User: The site on CSA2, a secreted hemophore from Candida albicans, includes a tryptophan in a loop. What makes an antibody Fv suit this surface?

Target sequence: APAVTAAPAPAADNPYTIYPPVPKTASINGFADRIYDQIPKCAQECVKQSTSSTPCPYWDTGCLCVIPNFTGAVGNCVASKCRGADVTNFRKLAVGACAAAGVWDPYWIIPASVSSALDAAATATGN

Starting Fv: VH: EVQLVQSGAEVKKPGESLKISCKGSGYTFTNSTIGWVRQMPGKGLEWMGLILIDISLTEYSPSFQGQVTISADKSITTAYLQWSSLKASDTAMYYCARFRLTRGDTKISWGQGTLVTVSS VL: DIVMTQTPLSSPVTLGQPASISCRSSQSLVNEYGKSLLSWLQQRPGQPPRLLIYEASNRASGVPDRFSGSGAGTDFTLKISRVEAEDVGVYYCMQLMELRVTFGGGTKVEIK

Structure prediction before any mutation:
Amino acid sequence: APAVTAAPAPAADNPYTIYPPVPKTASINGFADRIYDQIPKCAQECVKQSTSSTPCPYWDTGCLCVIPNFTGAVGNCVASKCRGADVTNFRKLAVGACAAAGVWDPYWIIPASVSSALDAAATATGN
Amino acid sequence: EVQLVQSGAEVKKPGESLKISCKGSGYTFTNSTIGWVRQMPGKGLEWMGLILIDISLTEYSPSFQGQVTISADKSITTAYLQWSSLKASDTAMYYCARFRLTRGDTKISWGQGTLVTVSS
Amino acid sequence: DIVMTQTPLSSPVTLGQPASISCRSSQSLVNEYGKSLLSWLQQRPGQPPRLLIYEASNRASGVPDRFSGSGAGTDFTLKISRVEAEDVGVYYCMQLMELRVTFGGGTKVEIK
């Protein structure tokens, strides 16, 4: 978690820390908060997965992007509740949120089975 | 050790198609981001776009959207940059690059470049 | 798109003297961890680009300590404390805040 044992007072010794530290809070969780208002309605409950079985602080977007039990739970939920373009749009938003958090290769890391389920849901027509 | 090896130089005429390649080794090719960068003669670097190989997600710079196709074949660890109809203004050096950002570290591996010359 | 503005366009320098290159972004490059996702690249003549500095101030592996980066948010500086002949080339700033990467226009460092 903490970058961190030196982090609480770096502003005094490092002028490049003049920006405020990352808030250690979230309304839902660090992943969901970044994209909640942009994702399709079918995915909105899906991003509310519990973070308590992860090693991540609930507010930590970058951590939540790479923990398969969290990313997989979100992905499976989206694959079951969303179809077509909603799935593709969700994946783009998830990847974008992770990239902004500095998680870029790896990015939003999901298990292979979940990726297959999302691929199938994205090609399904559910009008 | 990460290596990106690009296909050789190309001399083409306007209107011809072209597909150049970037073969990766020394890392897991799936779960990788490969970007493409253009450098016209005597000019700076221009971002063309990228592909997230595992999910085939592409993102293009607005200047290149609809002008090129970025793709990959993960079975042979290769990313591609493709034109359906080349223009003289496509004459440039083209680089592929693999970006890896983690907390506290950033690594970028570059291909050697592919010179594309388009002239009548 | 995040616009990256780099100055000067050319920096002729006497060997052993310092060089300073400025880069400004059109919006903040600070991520949610408080890190500025600004990198500096070096391109020697006839070679592909090479990463020098990441996260505004961290030197990449194998980069000599005469290279230093500073700045945060929107204003960034690359300094070479004592320019050597091998430092000739073009230097670019690059933002990694978005998947749609953008570069500064480049600064040519040359020996006068």

Expert: Every structure here, and every gain, loss or lack of change in binding, is a computational estimate rather than a measurement. Numbering is sequential along each chain. Antibody residues are marked heavy-chain or light-chain; the others, like that tryptophan, W104, are the target's. Each variant is compared with its parent, the best design so far.

User: What do heavy-chain L52F, E59Y and L101V do with light-chain E32Q?

Expert: The starting Fv has no reliable placement on the target, so the old contacts are unknown. This variant is predicted to bind more weakly, though with some doubt. Its placement is also uncertain, leaving no structural explanation.

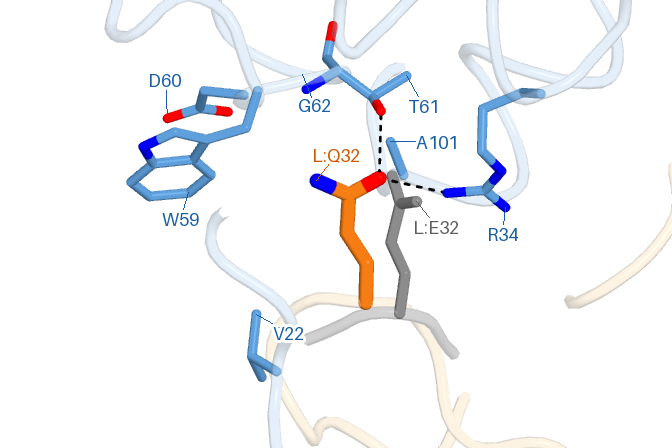
Light-chain E32Q is shown with target R34, D60 and T61, the old side chain in gray, the new in orange and target residues in blue. Dashes in these pictures mark polar contacts in a single prediction; the text follows the consensus of the predictions, so the two can differ.

User: What about heavy-chain N31W, R98Y and L101Y?

Expert: These put aromatic rings in CDR-H1 and CDR-H3, again replacing residues of unknown contacts. The prediction is that they probably impair binding, and no dependable pose emerges to say why.

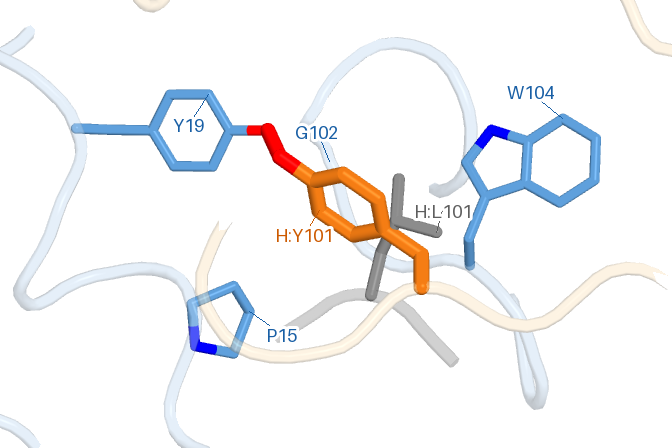
Heavy-chain L101Y is shown with target Y19, G102 and W104.

User: And heavy-chain L52F, R100K and L101V?

Expert: The first sits in CDR-H2 and the others in CDR-H3, with no established partners. The variant is predicted to bind more tightly and becomes the parent. Heavy-chain F52 rests against target V95 and Y107, and heavy-chain K100 against D105. Heavy-chain V101 lies against W104, and their backbones form a hydrogen bond. Covering hydrophobic side chains while pairing with the loop's backbone plausibly anchors the Fv, though no single mutation can take the credit.

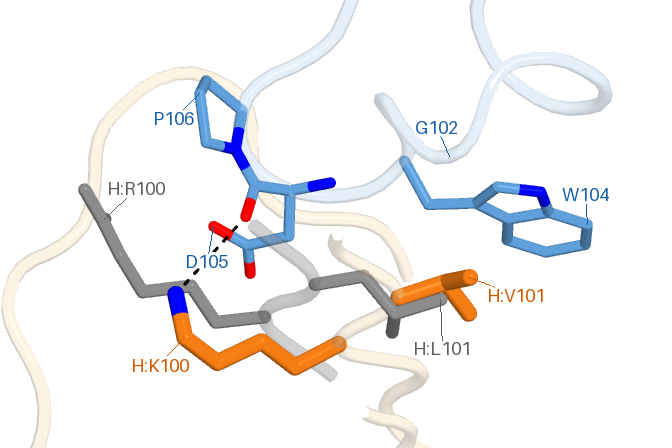
Heavy-chain L101V and R100K are shown with target W104 and D105.

User: What happens on adding light-chain E32Q and M97R?

Expert: In CDR-L1, light-chain E32 makes a salt bridge with R34, hydrogen-bonds to T61 and contacts A101. In CDR-L3, light-chain M97 grazes A100. The pair is predicted to improve binding and is carried forward. The glutamine gives up the salt bridge but keeps the T61 bond and settles against that residue, the arginine only brushes A100, and light-chain V101 now meets W104. A neutral amide may be more comfortable than an acid near target D60, but its effect is not isolated.

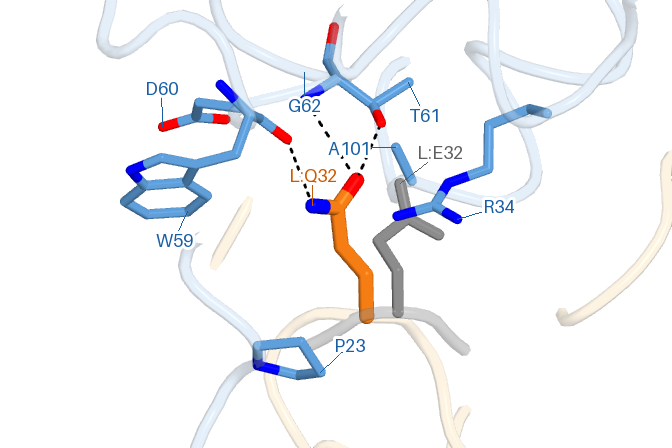
Light-chain E32Q is shown with target R34, D60 and T61.

User: How do heavy-chain I53P, D54S and E59Y fare?

Expert: In CDR-H2, the isoleucine skims Y107, the aspartate lies against Y107 and bonds to it through its backbone, and the glutamate just reaches K92. Replacing them is predicted to impair binding. The pose becomes uncertain, so the cause is unclear.

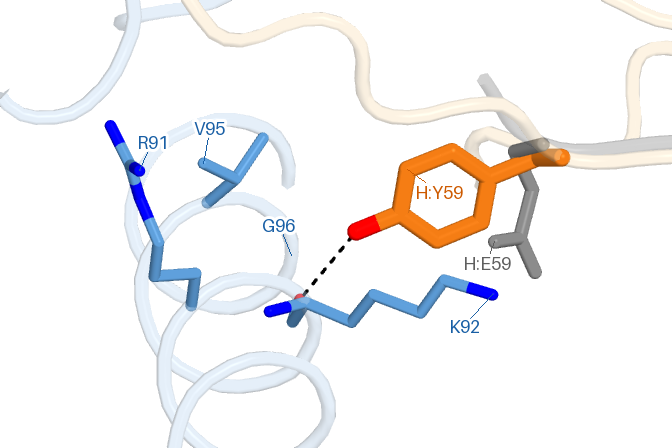
Heavy-chain E59Y is shown with target K92 and V95.

User: What about heavy-chain K100N with light-chain Q32K and K35V?

Expert: Heavy-chain K100 contacts D105, light-chain Q32 bonds to T61, and light-chain K35 grazes Y19. This variant is predicted to bind far more weakly and cannot be placed reliably. Removing a positive charge near D105 and adding one near R34 could both be costly.

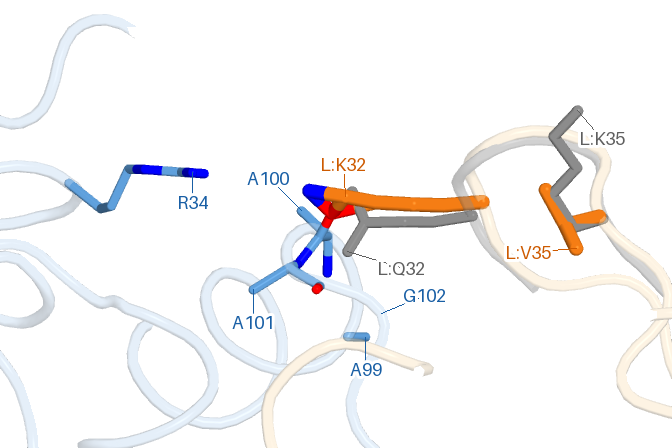
Light-chain Q32K and K35V are shown with target R34 and A101, the parent overlaid on the variant's pose.

User: And heavy-chain I55Y with K100L?

Expert: The isoleucine rests on R91 and the lysine on D105. Predicted binding is about the same, so the parent stays. The tyrosine spreads over R91, V95, Y107 and I110 and bonds to the W108 backbone, while the leucine still meets D105. Losses elsewhere, including the backbone bond from heavy-chain D54 to Y107, may offset these gains.

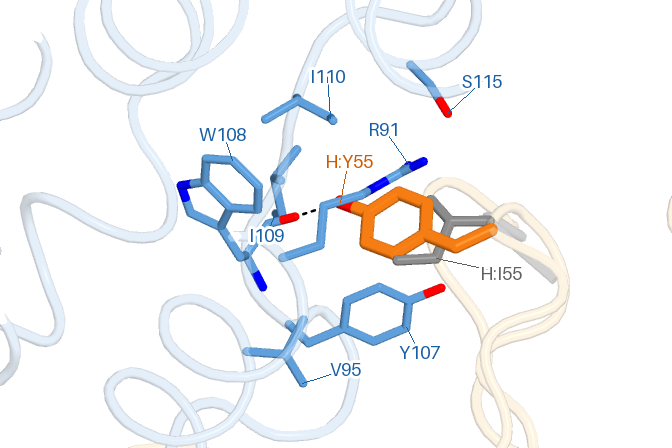
Heavy-chain I55Y is shown with target R91, V95, Y107 and W108.

User: Suppose heavy-chain I53P, D54S and E59Y come with light-chain V30Q?

Expert: The heavy-chain residues touch Y107 and K92 as before, while light-chain V30 has no consistent partner. The variant is predicted to bind about as tightly as the parent and is not kept. Heavy-chain Y59 lies along K92 and V95 and bonds to the K92 backbone, and heavy-chain S54 bonds to Y107. Only light-chain V30Q separates this from the earlier trio, yet the glutamine has no stable contact to explain the difference.

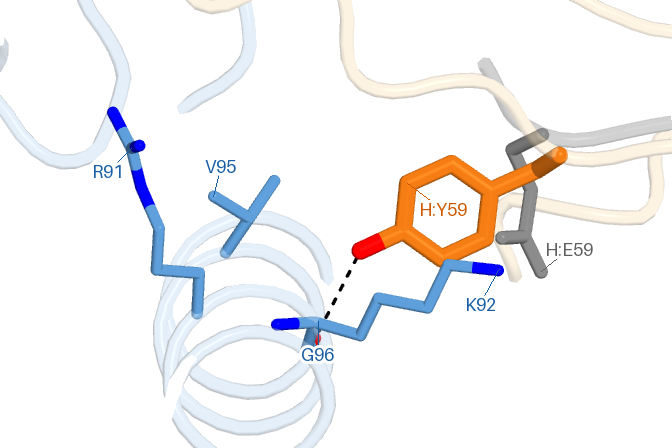
Heavy-chain E59Y is shown with target R91, K92, V95 and G96.

User: What do heavy-chain R98Y and light-chain N31Y and Q32S do?

Expert: The arginine forms a salt bridge with D105, the asparagine brushes A100 and A101, and the glutamine bonds to T61. The mutations are predicted to impair binding greatly, leaving no trustworthy pose. Tyrosine cannot replace the charge pairing with D105, which may be part of the reason.

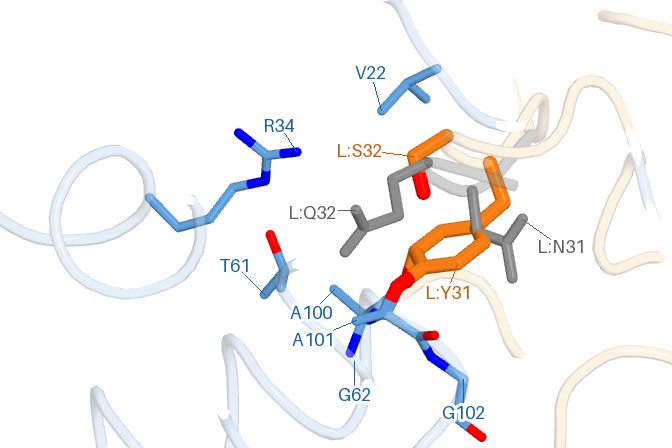
Light-chain Q32S and N31Y are shown with target T61, A100 and A101.

User: How about heavy-chain F52L, D54S and K100R with light-chain Q32E?

Expert: The old heavy-chain residues cover V95, Y107 and D105, and the light-chain glutamine engages T61. Much weaker binding is predicted, with no settled placement. Three of these mutations restore starting residues, so they probably undo the earlier gains.

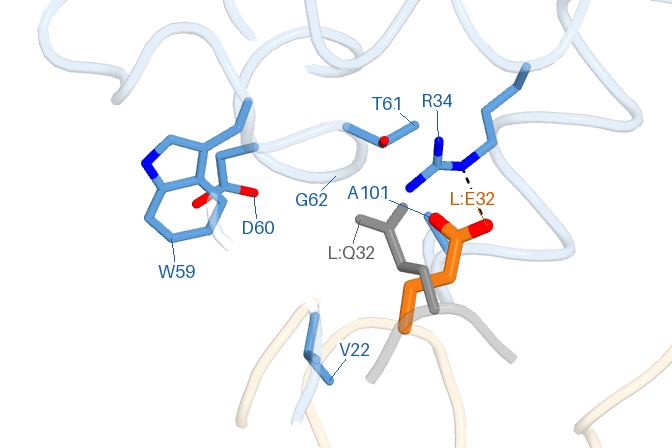
Light-chain Q32E is shown with target R34, D60 and T61.

User: And heavy-chain S32H and R103I with light-chain L96Y and R97F?

Expert: Heavy-chain S32 skims D105 and Y107, and heavy-chain R103 has a salt bridge with D60. Light-chain L96 rests on W104, and light-chain R97 grazes A100. Predicted binding is essentially unchanged, and the parent stays. The isoleucine trades the salt bridge for a backbone bond with G102, while the new rings keep their predecessors' contacts. That salt bridge therefore seems dispensable in this combination.

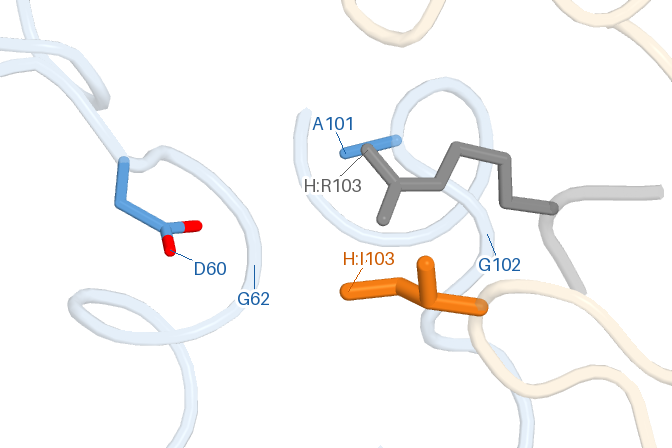
Heavy-chain R103I is shown with target D60 and G102.

User: What about heavy-chain N31Y with light-chain L37M, E98F and L99Y?

Expert: Heavy-chain N31 lightly touches D105, P106 and Y107. Light-chain L37 and E98 graze A100 and W104 respectively, and light-chain L99 fits against G96, A99 and W104. The variant is predicted to bind more weakly. Heavy-chain Y31 gains contacts with Y107, I109 and I110, and light-chain F98 with A100, but light-chain Y99 loses G96. Heavy-chain K100 and R103 also lose their hold on D105 and D60. The added bulk may disturb the existing fit.

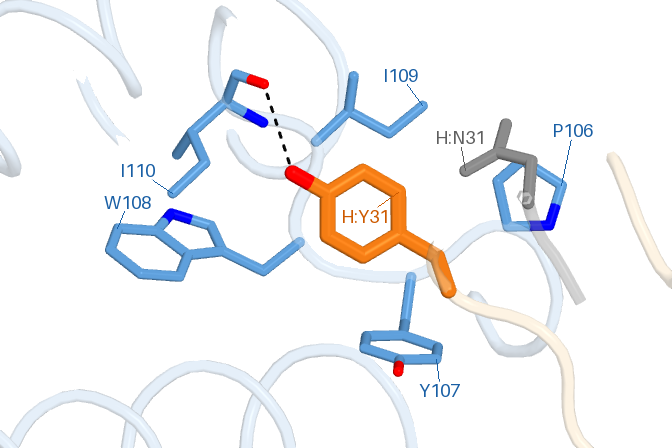
Heavy-chain N31Y is shown with target Y107, I109 and I110.

User: And heavy-chain N31Y with light-chain K35V and E98W?

Expert: The old contacts are all slight: the asparagine with D105 through Y107, the lysine with Y19 and the glutamate with W104. The set is predicted to impair binding severely. No reliable pose results, and such faint contacts do not explain the loss.

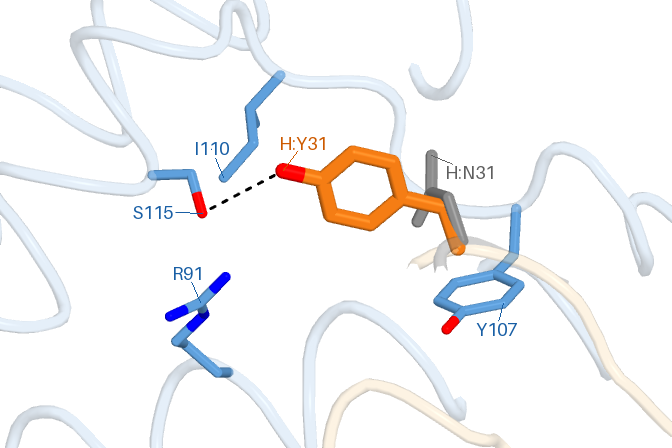
Heavy-chain N31Y is shown with target Y107 and I110, the parent overlaid on the variant's pose.

User: What do heavy-chain T33S, D54Y, V101H and T102L do?

Expert: Heavy-chain T33 brushes W104 and Y107, and heavy-chain T102 brushes G102 and D105. Heavy-chain D54 and V101 make backbone bonds to Y107 and W104 respectively. This variant is predicted to bind more weakly, and its placement is unclear. Larger side chains may crowd the target loop where those bonds need a close approach.

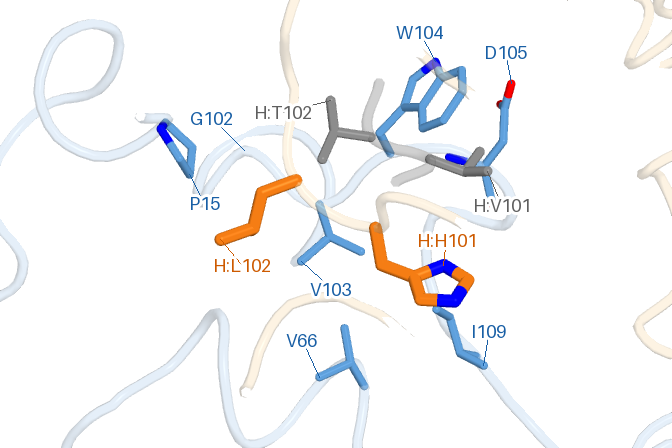
Heavy-chain V101H and T102L are shown with target W104 and D105, the parent overlaid on the variant's pose.

User: How about heavy-chain S32I and F52L with light-chain Q32D and R97L?

Expert: The serine skims D105 and Y107, the phenylalanine covers V95 and Y107, the glutamine bonds to T61, and the arginine grazes A100. Together the mutations are predicted to impair binding. Light-chain D32 gains salt bridges with K24 and R34, but the T61 bond goes, and light-chain Y33 no longer rests on D60. Heavy-chain L52 keeps both partners with a smaller side chain. The new charge pairs apparently fail to repay what is lost.

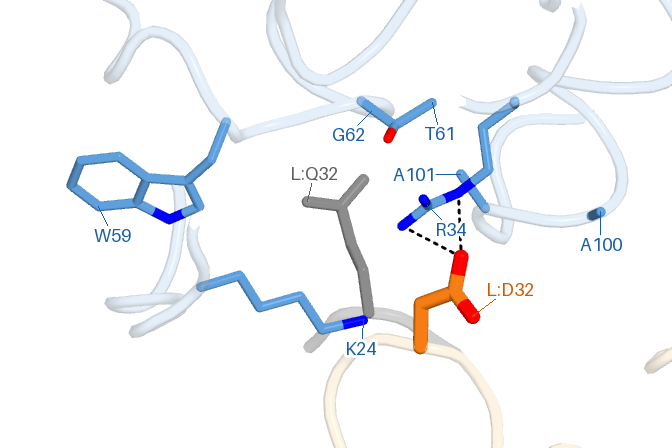
Light-chain Q32D is shown with target K24, R34 and T61.

User: What about heavy-chain T33P, I53P and E59Y with light-chain V30Q?

Expert: The threonine lightly touches W104 and Y107, the isoleucine Y107 and the glutamate K92, while the valine has no regular partner. This variant is predicted to bind far more tightly and becomes the parent. Heavy-chain P33 sits against W104, and heavy-chain Y59 covers K92 and V95 and bonds to the K92 backbone. Heavy-chain P53 and light-chain Q30 make no lasting contact. Target D105 gains a hydrogen bond from heavy-chain S32 and a salt bridge from heavy-chain K100.

Compared with the similar variant that left predicted binding unchanged, this one adds heavy-chain T33P and retains heavy-chain D54. Proline may stiffen CDR-H1 while offering the tryptophan a nonpolar ring, but the two differences are not separated.

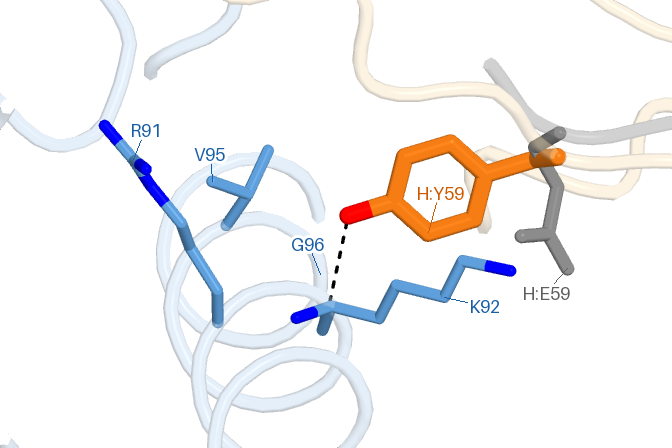
Heavy-chain E59Y is shown with target R91, K92 and V95.

User: And heavy-chain S32H and V101R with light-chain L99Y?

Expert: The serine bonds to D105, the valine rests on W104 and pairs with the backbone of W104 and D105, and the leucine contacts A99 and W104. The variant is predicted to bind much more weakly. The histidine and tyrosine keep their partners, but the pose shifts and heavy-chain R101 meets P15 and Y16 instead. Losing the backbone pairing is a likely contributor.

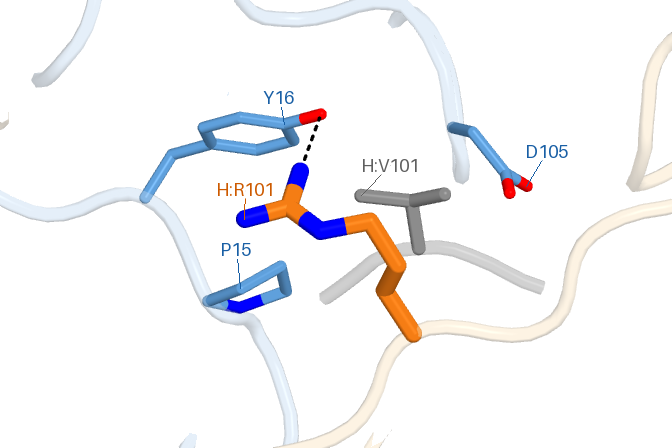
Heavy-chain V101R is shown with target P15, Y16 and D105, the parent overlaid on the variant's pose.

User: Which design comes out best overall?

Expert: It carries heavy-chain T33P, L52F, I53P, E59Y, R100K and L101V with light-chain V30Q, E32Q and M97R. It is predicted to bind far more tightly than the starting Fv, with moderate confidence in the modelled interface.

Final Fv: VH: EVQLVQSGAEVKKPGESLKISCKGSGYTFTNSPIGWVRQMPGKGLEWMGLIFPDISLTYYSPSFQGQVTISADKSITTAYLQWSSLKASDTAMYYCARFKVTRGDTKISWGQGTLVTVSS VL: DIVMTQTPLSSPVTLGQPASISCRSSQSLQNQYGKSLLSWLQQRPGQPPRLLIYEASNRASGVPDRFSGSGAGTDFTLKISRVEAEDVGVYYCMQLRELRVTFGGGTKVEIK

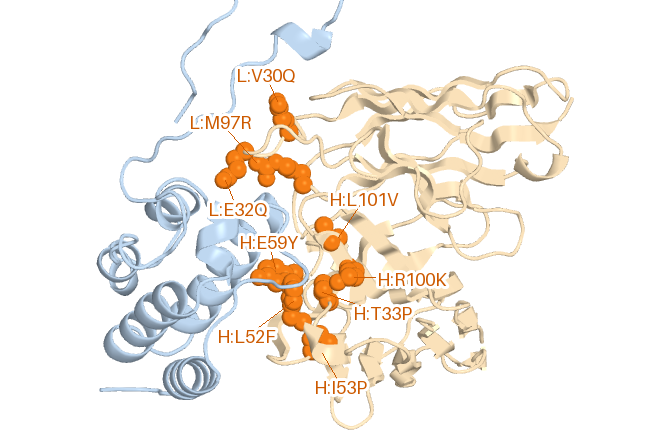
The whole complex is shown with the target in pale blue, the Fv in pale orange and side chains that differ from the start as orange spheres.

User: So what does this target want from a binder?

Expert: The predictions favor a nonpolar surround for W104, supplied by heavy-chain P33, F99 and V101 and light-chain L96 and L99, with the compact valine pairing backbone to backbone with the target loop. Beside it, D105 suits positive charges and a hydrogen-bond donor, here heavy-chain R98, K100 and S32.

Across R91, K92, V95 and Y107, they favor aromatic heavy-chain F52 and Y59 and aliphatic heavy-chain I55 and L57, with heavy-chain D54 bonding to Y107. Near D60 and T61, they favor the neutral hydrogen bonding of light-chain Q32 and Y33.

They argue against larger residues at heavy-chain 101, charges at light-chain 32 and removing heavy-chain R98, although each warning rests on combined mutations. Extra rings or salt bridges bring no predicted benefit in several variants that give up existing contacts in exchange.